# Fitting a nanobody to a DUF1902 protein

A tryptophan sits on one of the strands of this target, a DUF1902 domain-containing protein from Actinomycetaceae, offering a broad aromatic face to anything that docks there. The rest of the site includes another strand and a helical stretch rich in acidic residues.

Target sequence: MMTVEVARDRGWWIAHLTYAGQTYHTQGHTLRELREMIDDLFSFVCEDEGKPGSATATFRLRLVPLRRW

Starting nanobody (VHH): QVQLQESGGGLVQPGGSLRLSCAASGFTSSRYGLSWVRQAPGEGREWVSDINSRGGRTFYADSVKGRFTIARDNVKNTLYLLMDSLKSDDTAVYYCARGSPGDPVPFLELYEHWGQGTQVTVSS

Predicted structure:
């Protein structure tokens, strides 16, 4: 279980994930799309970037203010 | 050394089409999402479109949705923007840009590398 910080910006959901020393970002039009994009991003992190972990990991979303970016 | 070089701009009439290219070098382009951003005369930079590192997810600003298509070729390390149904409001310098690995976001402050731009002019 990992926490992903998310923010709402001008009609978009954006997410940021810090994992194994690297910060990654993604986006979506809705929270449902954003969850799909987070899953795809973590698959890329584990499979293409070679970071340790399982591509089937689960995520908790935490809404943060945009200024935290 | 990271380099991004746009090409394919020019003068077209309203309703016309153009294809922009962005040649990437100095990094493994399949690691990064890529973006198109434009700047009209006297205005700030406007995000246009994103494509994720694997090429399966694309996003567009409302002002270009349905008219522009972003694509990438990770073998050639090249990003494309296919522009159809061009309007005078599309007149701008078009930049390709790269942020962190994985997916881009429409948040220009996170873009670390920019090309020099290619001019697109739509006029009758």
């Amino acid at each position: 279980m990992m926490t992903v910080e998310v923010a709402r910006d001008r009609g978009w959901w954006i997410a940021h994930l810090t994992y194994a020393g690297q910060t990654y970002h993604t986006q979506g039009h809705t929270l449902r799309e954003l969850r799909e994009m987070i899953d795809d991003l973590f698959s890329f992190v584990c499979e293409d970037e070679g970071k340790p972990g399982s591509a089937t990991a689960t995520f908790r979303l935490r809404l943060v203010p945009l200024r935290r970016w | 050394q990271v380099q991004l070089q746009e090409s394919g701009g020019g003068l077209v009439q309203p309703g016309g089409s153009l294809r922009l290219s962005c040649a990437a070098s100095g990094f493994t382009s399949s690691r990064y999402g890529l973006s198109w951003v434009r700047q009209a005369p006297g205005e700030g930079r406007e995000w246009v479109s994103d494509i994720n590192s694997r090429g399966g997810r694309t996003f567009y600003a409302d002002s270009v949705k349905g008219r522009f298509t972003i694509a990438r070729d990770n073998v050639k390390n090249t990003l494309y923007l296919l522009m159809d149904s061009l309007k005078s409001d599309d007149t701008a310098v078009y930049y390709c840009a790269r942020g962190s690995p994985g997916d881009p976001v429409p948040f220009l402050e996170l873009y670390e590398h920019w090309g020099q731009g290619t001019q697109v002019t739509v006029s009758s």

A script chose the mutations, applying each to the best design so far, called the baseline. Every structure and binding outcome here was computed, and nothing was measured. Residues are numbered sequentially along each chain, without an antibody numbering scheme.

In the starting model, the binder's CDR3 loop lay against the target's strands, while arginines from CDR1 and CDR2 reached its acidic residues. Binder residues W47, F59 and P106 gathered around the target's tryptophan, W12.

## 1. F59S

Replacing CDR2's F59 with serine made predicted affinity fall sharply. The phenylalanine had nestled among target residues W12, Q27, H29, E33 and M37, bridging strands and helix. The variant could not be placed reliably, so its contacts were unknown, but a small polar side chain probably could not fill the space the ring had left.

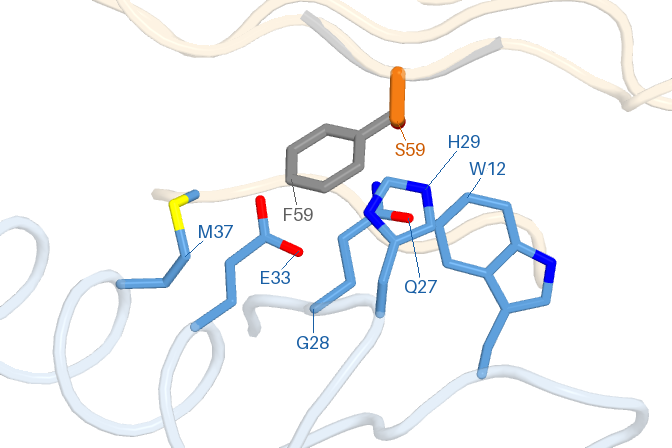
F59S overlaid on the earlier pose, with the old side chain in gray, the new one in orange and target residues including W12, H29 and M37 in blue. Throughout, dashed lines are the polar contacts of just the one model drawn; the text counts only contacts that most of the models share.

## 2. P101D

The CDR3 mutation P101D ranked worse than the baseline. Proline had rested against the target's Q22 and Y24, whereas aspartate yielded no trustworthy pose. Trading a rigid, nonpolar ring for a charge may have cost both packing and loop shape.

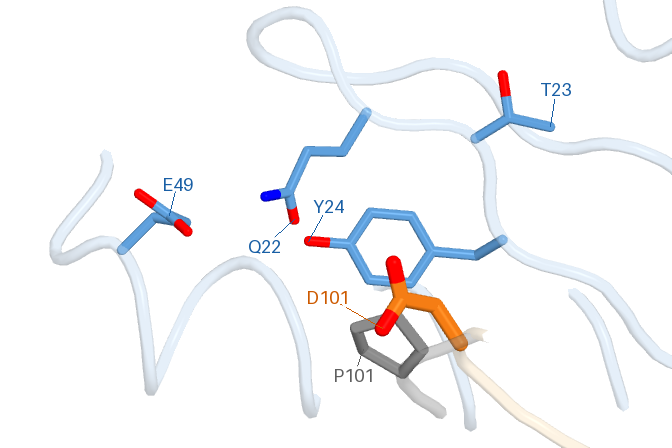
P101D beside target residues Q22, T23, Y24 and E49.

## 3. R54S

With R54S in CDR2, the nanobody was less likely to bind, by the model. Arginine had formed salt bridges with the target's E47 and D48, hydrogen-bonded to S43 and leaned on F44. Serine kept only the F44 contact, apparently lacking the reach and charge to engage this acidic surface.

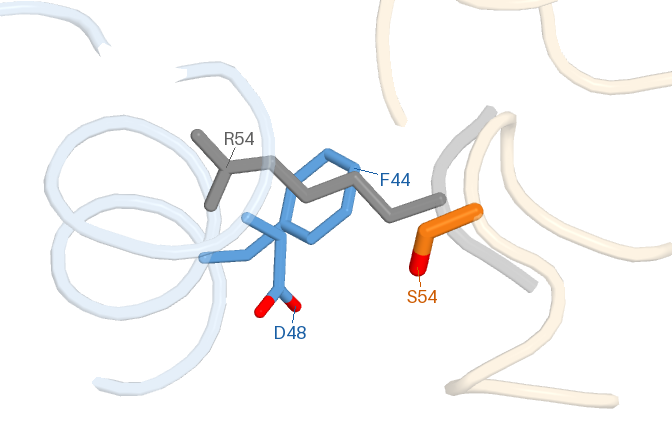
R54S near target F44 and D48, with the old binder overlaid on the new pose.

## 4. P104A

Predicted affinity rose with P104A in CDR3, and this variant became the baseline. Alanine preserved proline's backbone hydrogen bond to target Q27, so the differences lay elsewhere. Binder F107 picked up target I14, and binder S100 switched its hydrogen bond to the backbone of target H25. Target D48 swapped its salt bridge from binder R54 to binder R31, and R54 also let go of target S43. Removing proline's constraint may have allowed the loop to settle more comfortably.

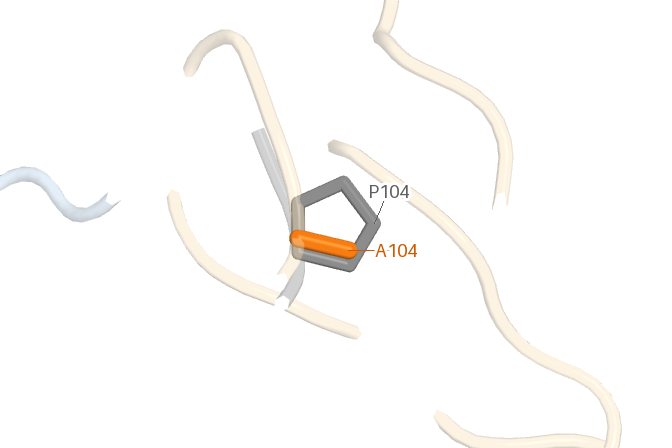
P104A, with no target residue near enough to be drawn.

## 5. F107W

Enlarging CDR3's F107 to tryptophan left predicted affinity essentially unchanged, and the baseline kept phenylalanine. Both rings touched the target's I14 and W69. Tryptophan added a hydrogen bond to target D9 but gave up L66, while binder S100 lost its bond to the target's H25 backbone. Gains and losses plausibly cancelled.

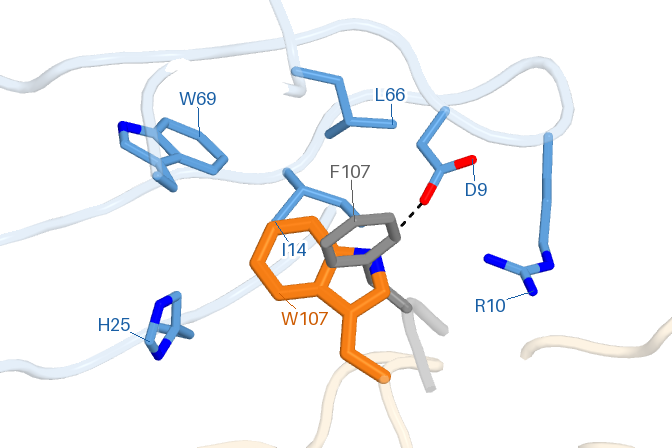
F107W among target residues D9, I14, L66 and W69.

## 6. D50G

D50G, in CDR2, ranked far worse. The aspartate had hydrogen-bonded to target Q27, while glycine made no lasting contact. Binder F59 also lost its packing against target W12, H29 and E33, suggesting that D50 helped to organize the surrounding binding surface.

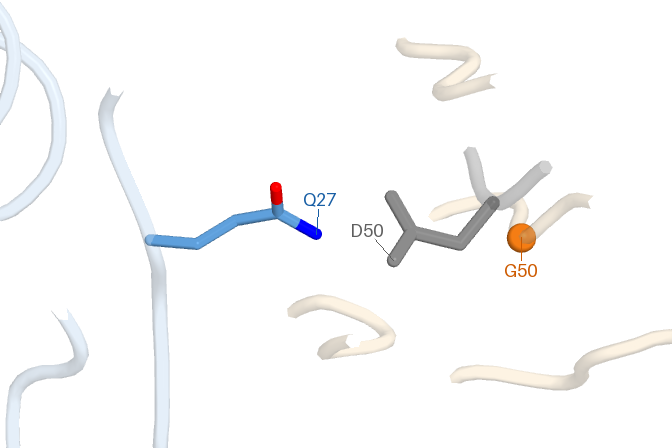
D50G next to target Q27.

## 7. S29F

The CDR1 mutation S29F ranked better and joined P104A in the baseline. Neither serine nor phenylalanine touched the target consistently, so the contacts did not explain the gain. Antibodies often bury a hydrophobic residue here, which makes better support for the loop one possibility.

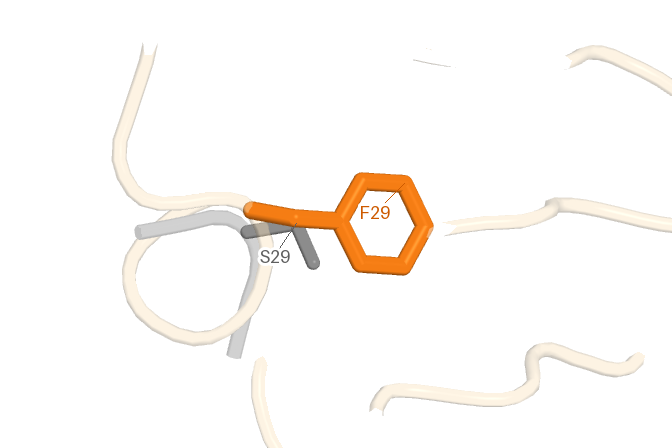
S29F, with no target residue within drawing distance.

## 8. D50Y

Putting tyrosine in place of binder D50 caused a large fall in predicted affinity. The hydrogen bond to target Q27 disappeared, and the ring found no stable partner. The pose shifted too, separating binder V105 from target I14 and binder F107 from target L66. Since glycine had also fared badly, this position seemed sensitive to both removing and enlarging its short acidic side chain.

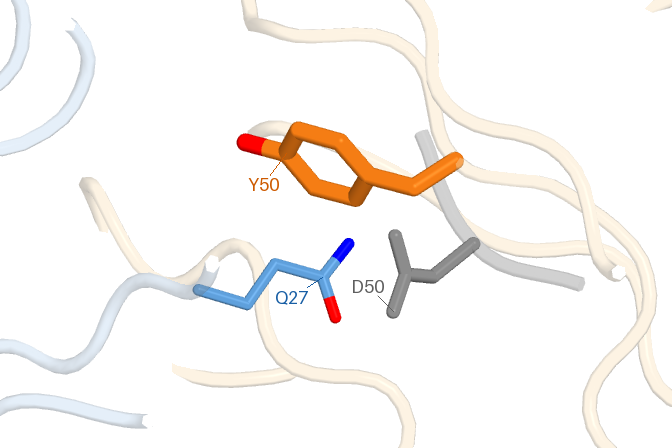
D50Y next to target Q27.

## 9. D103S

D103S in CDR3 made binding more likely, by the model, and was carried forward with P104A and S29F. Like aspartate, serine both touched and hydrogen-bonded to target T26. Doing that job without a negative charge may have suited a site with so many acidic residues.

Meanwhile, target Q27 lost its hydrogen bonds to binder D50 and the binder's A104 backbone. The design improved anyway, so D50's earlier importance probably went beyond that bond.

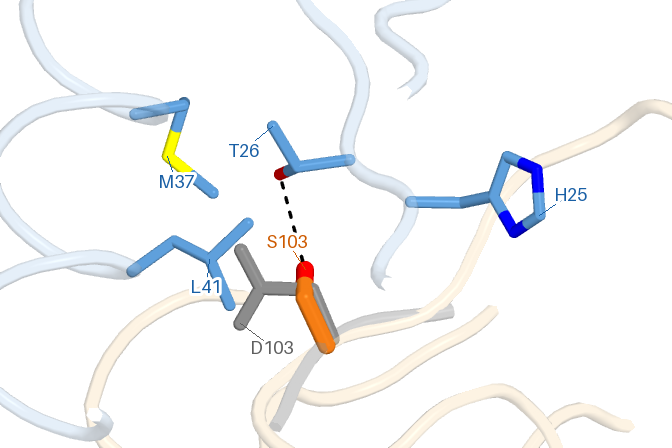
D103S with target residues H25, T26, M37 and L41.

## 10. R31Y

Predicted affinity fell when CDR1's R31 became tyrosine. A salt bridge to target E49 gave way to packing against target F44 and D48, plus a hydrogen bond to D48. Binder R54 also lost its links to target S43 and D48. The aromatic contacts apparently did not repay the lost charge pairing.

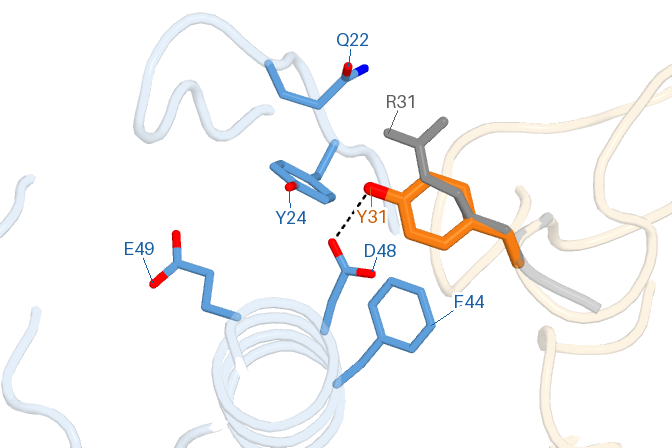
R31Y near target residues F44, D48 and E49.

## 11. G102W

The G102W variant, altered in CDR3, ranked worse. Glycine had only grazed the target's L41 and F44, whereas tryptophan pressed against both, along with Y24 and D48. Other contacts suffered, however: binder S100 lost its packing with target Y24, binder P101 left target Q22, and binder R54 lost a hydrogen bond to target S43. The bulky ring may have displaced its neighbors, or the loop may have needed glycine's flexibility.

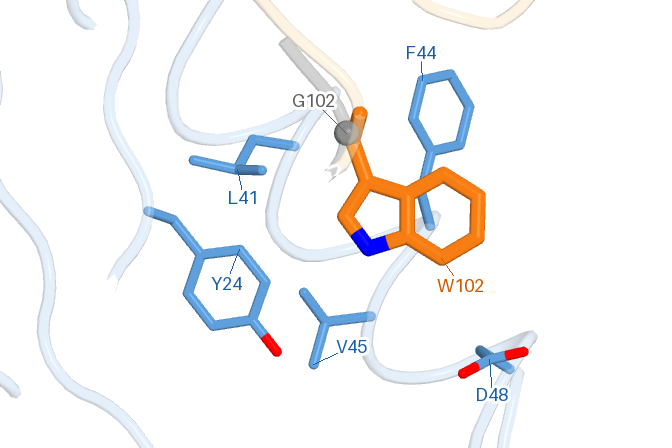
G102W among target residues Y24, L41, F44 and D48.

## 12. P106E

P106E in CDR3 ranked level with the baseline and was not kept. Proline had lain against target W12 and Q27. Glutamate retained W12, added packing with target D9 and I14, and made a backbone hydrogen bond to Q27. It also formed a salt bridge with target R10, but sat close to the negative charge of D9, which may have offset the benefit.

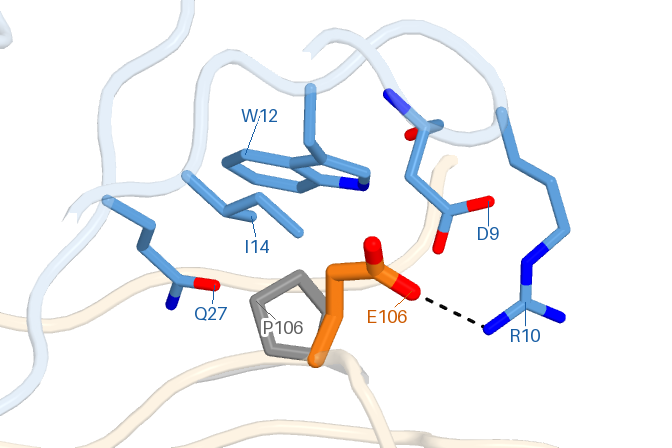
P106E with target residues D9, R10, W12, I14 and Q27.

## 13. R54L

Changing binder R54 to leucine lowered predicted affinity. Arginine's network with target S43, F44, E47 and D48 dwindled to a faint brush with D48. Neither small, polar serine nor hydrophobic leucine had replaced it, pointing to a preference for a long, positively charged side chain.

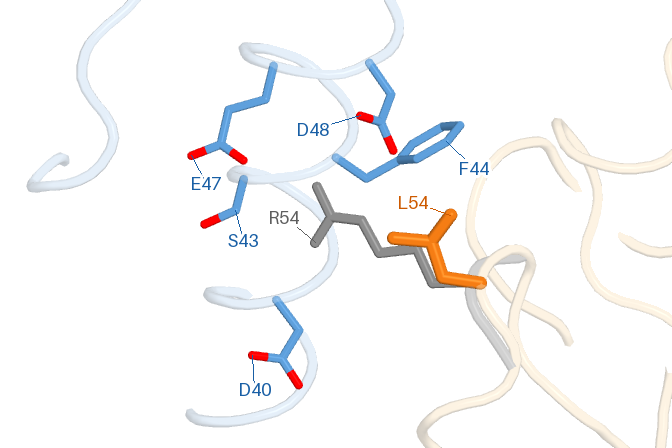
R54L facing target residues S43, F44, E47 and D48.

## 14. P101Q

By the model, P101Q made the nanobody far less likely to bind. Glutamine stayed against target Y24 but lost Q22, and binder R54 gave up a hydrogen bond to target S43 and its salt bridge to D48. Taken with P101D, this suggested that proline's compact ring and restricted backbone held CDR3 in a useful shape.

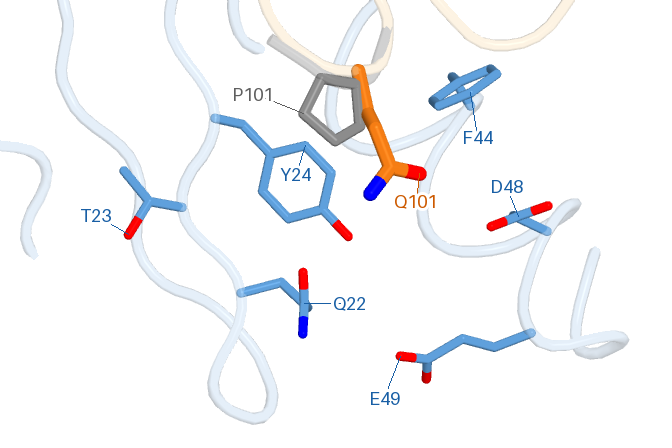
P101Q near target residues Q22, Y24, F44 and D48.

## 15. S53Q

S53Q in CDR2 sent predicted affinity steeply down. Serine had only skimmed target F44, while glutamine packed against it. Next door, binder R54 lost its F44 contact, a hydrogen bond to target S43 and its salt bridge to D48. The longer side chain probably crowded the arginine out, and new polar contacts elsewhere did not compensate.

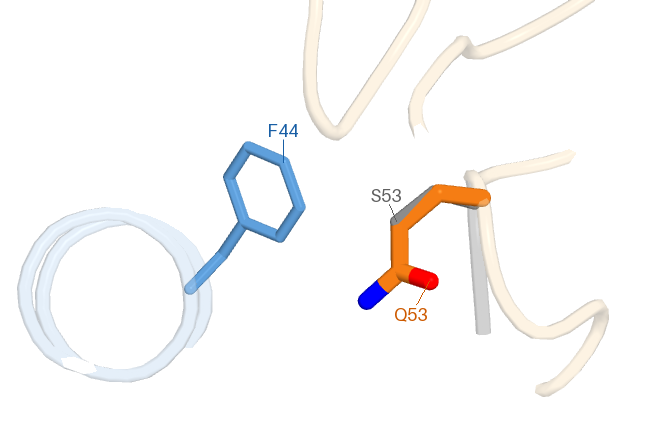
S53Q beside target F44.

## 16. A104Y

Swapping CDR3's A104 for tyrosine produced a variant that ranked far worse. Alanine had made only glancing contact with target H25, T26 and Q27. Tyrosine reached target M37, hydrogen-bonded to T26 and paired its backbone with that of H25. Yet binder S100 lost its hold on target Y24 and the H25 backbone, and binder F59 parted from target E33. With alanine ahead of both proline and tyrosine, a small, unconstraining residue seemed the best fit.

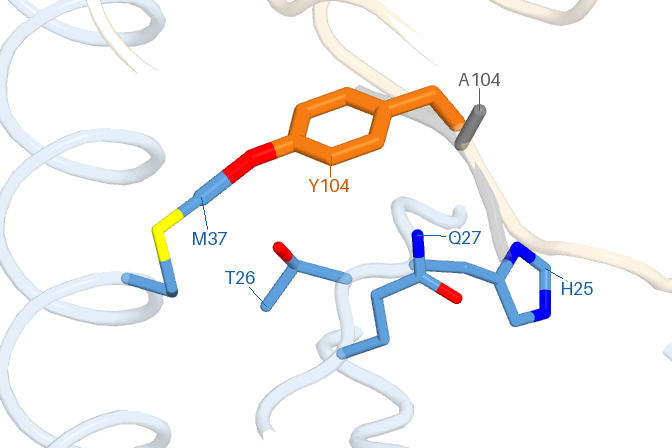
A104Y with target residues H25, T26, Q27 and M37.

## 17. S100H

Predicted affinity dropped with S100H in CDR3. Serine had touched target Y24 and hydrogen-bonded to the backbone of H25. Histidine instead packed and hydrogen-bonded with H25 itself, while binder L110 lost its contact there. The smaller hydroxyl side chain may have allowed a closer approach to the strand.

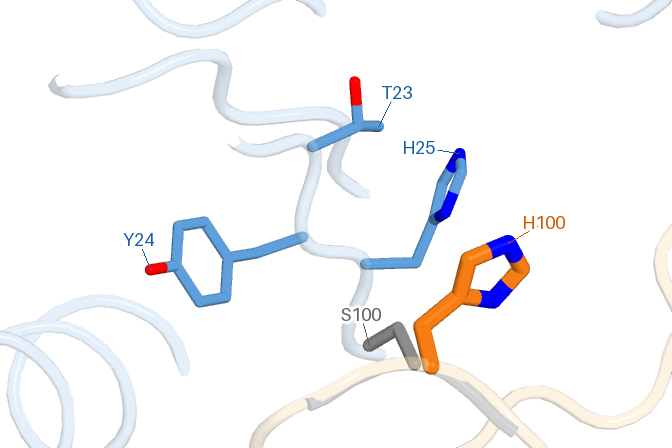
S100H alongside target residues T23, Y24 and H25.

## 18. V105Q

V105Q, also in CDR3, ranked far below the baseline. Valine had fitted against target I14, H25 and T26, whereas glutamine offered only a backbone hydrogen bond to Q27. Packing also vanished between binder S100 and target Y24, and between binder F107 and target L66. A flexible polar side chain was probably a poor substitute for a compact hydrophobic one on this strand surface.

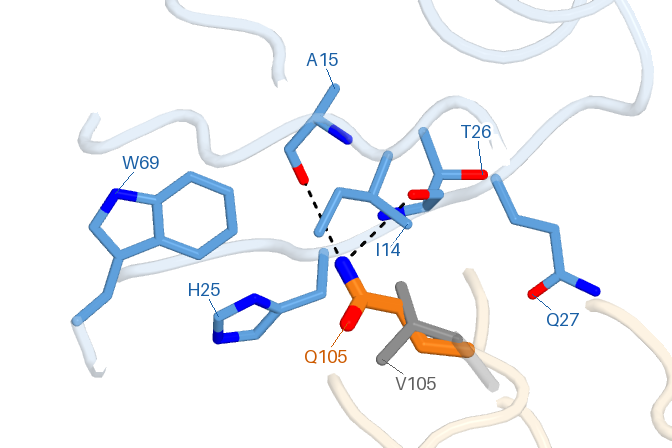
V105Q among target residues I14, H25, T26 and Q27.

## The final design

The best design combined S29F, D103S and P104A, and it ranked far better than the starting nanobody, with a confidently predicted interface.

Final sequence: QVQLQESGGGLVQPGGSLRLSCAASGFTFSRYGLSWVRQAPGEGREWVSDINSRGGRTFYADSVKGRFTIARDNVKNTLYLLMDSLKSDDTAVYYCARGSPGSAVPFLELYEHWGQGTQVTVSS

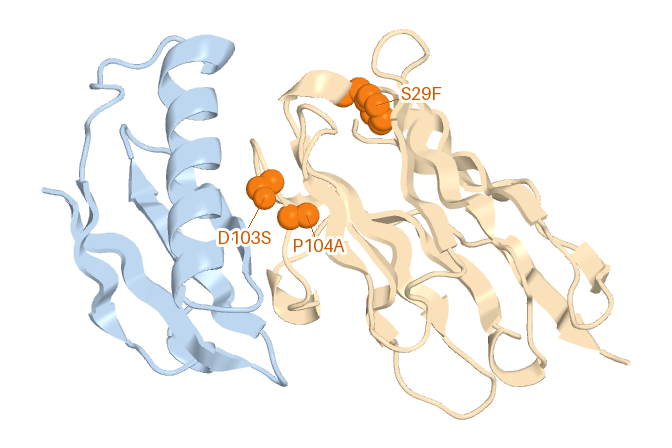
The whole final complex, with the target in pale blue, the binder in pale orange and the side chains changed by S29F, D103S and P104A as orange spheres.

## What this target wants from a binder

The predictions favored long, positive side chains facing the acidic helical surface. Binder R31 paired with target E49, and binder R54 with target E47 and D48, and every replacement tried for either ranked worse. Binder R57 paired with target D40, though it was never mutated. Beside the target's W12, the model preferred an aromatic anchor, binder F59. It also favored keeping the binder's D50 and placing phenylalanine at its position 29, although neither was a steady contact in the final interface.

Along the strands, the predictions favored a compact CDR3: serines at 100 and 103 for hydrogen bonds, proline at 101, glycine at 102, alanine at 104 and hydrophobic valine at 105. Binder positions 106 and 107 were more forgiving, accepting glutamate and tryptophan respectively without a clear gain.

The changes to avoid, by the model, were polar replacements for the binder's F59, P101 or V105, and added bulk at its positions 50, 53, 100, 102 or 104. Larger side chains often made new contacts of their own, but established contacts elsewhere were lost and predicted affinity fell.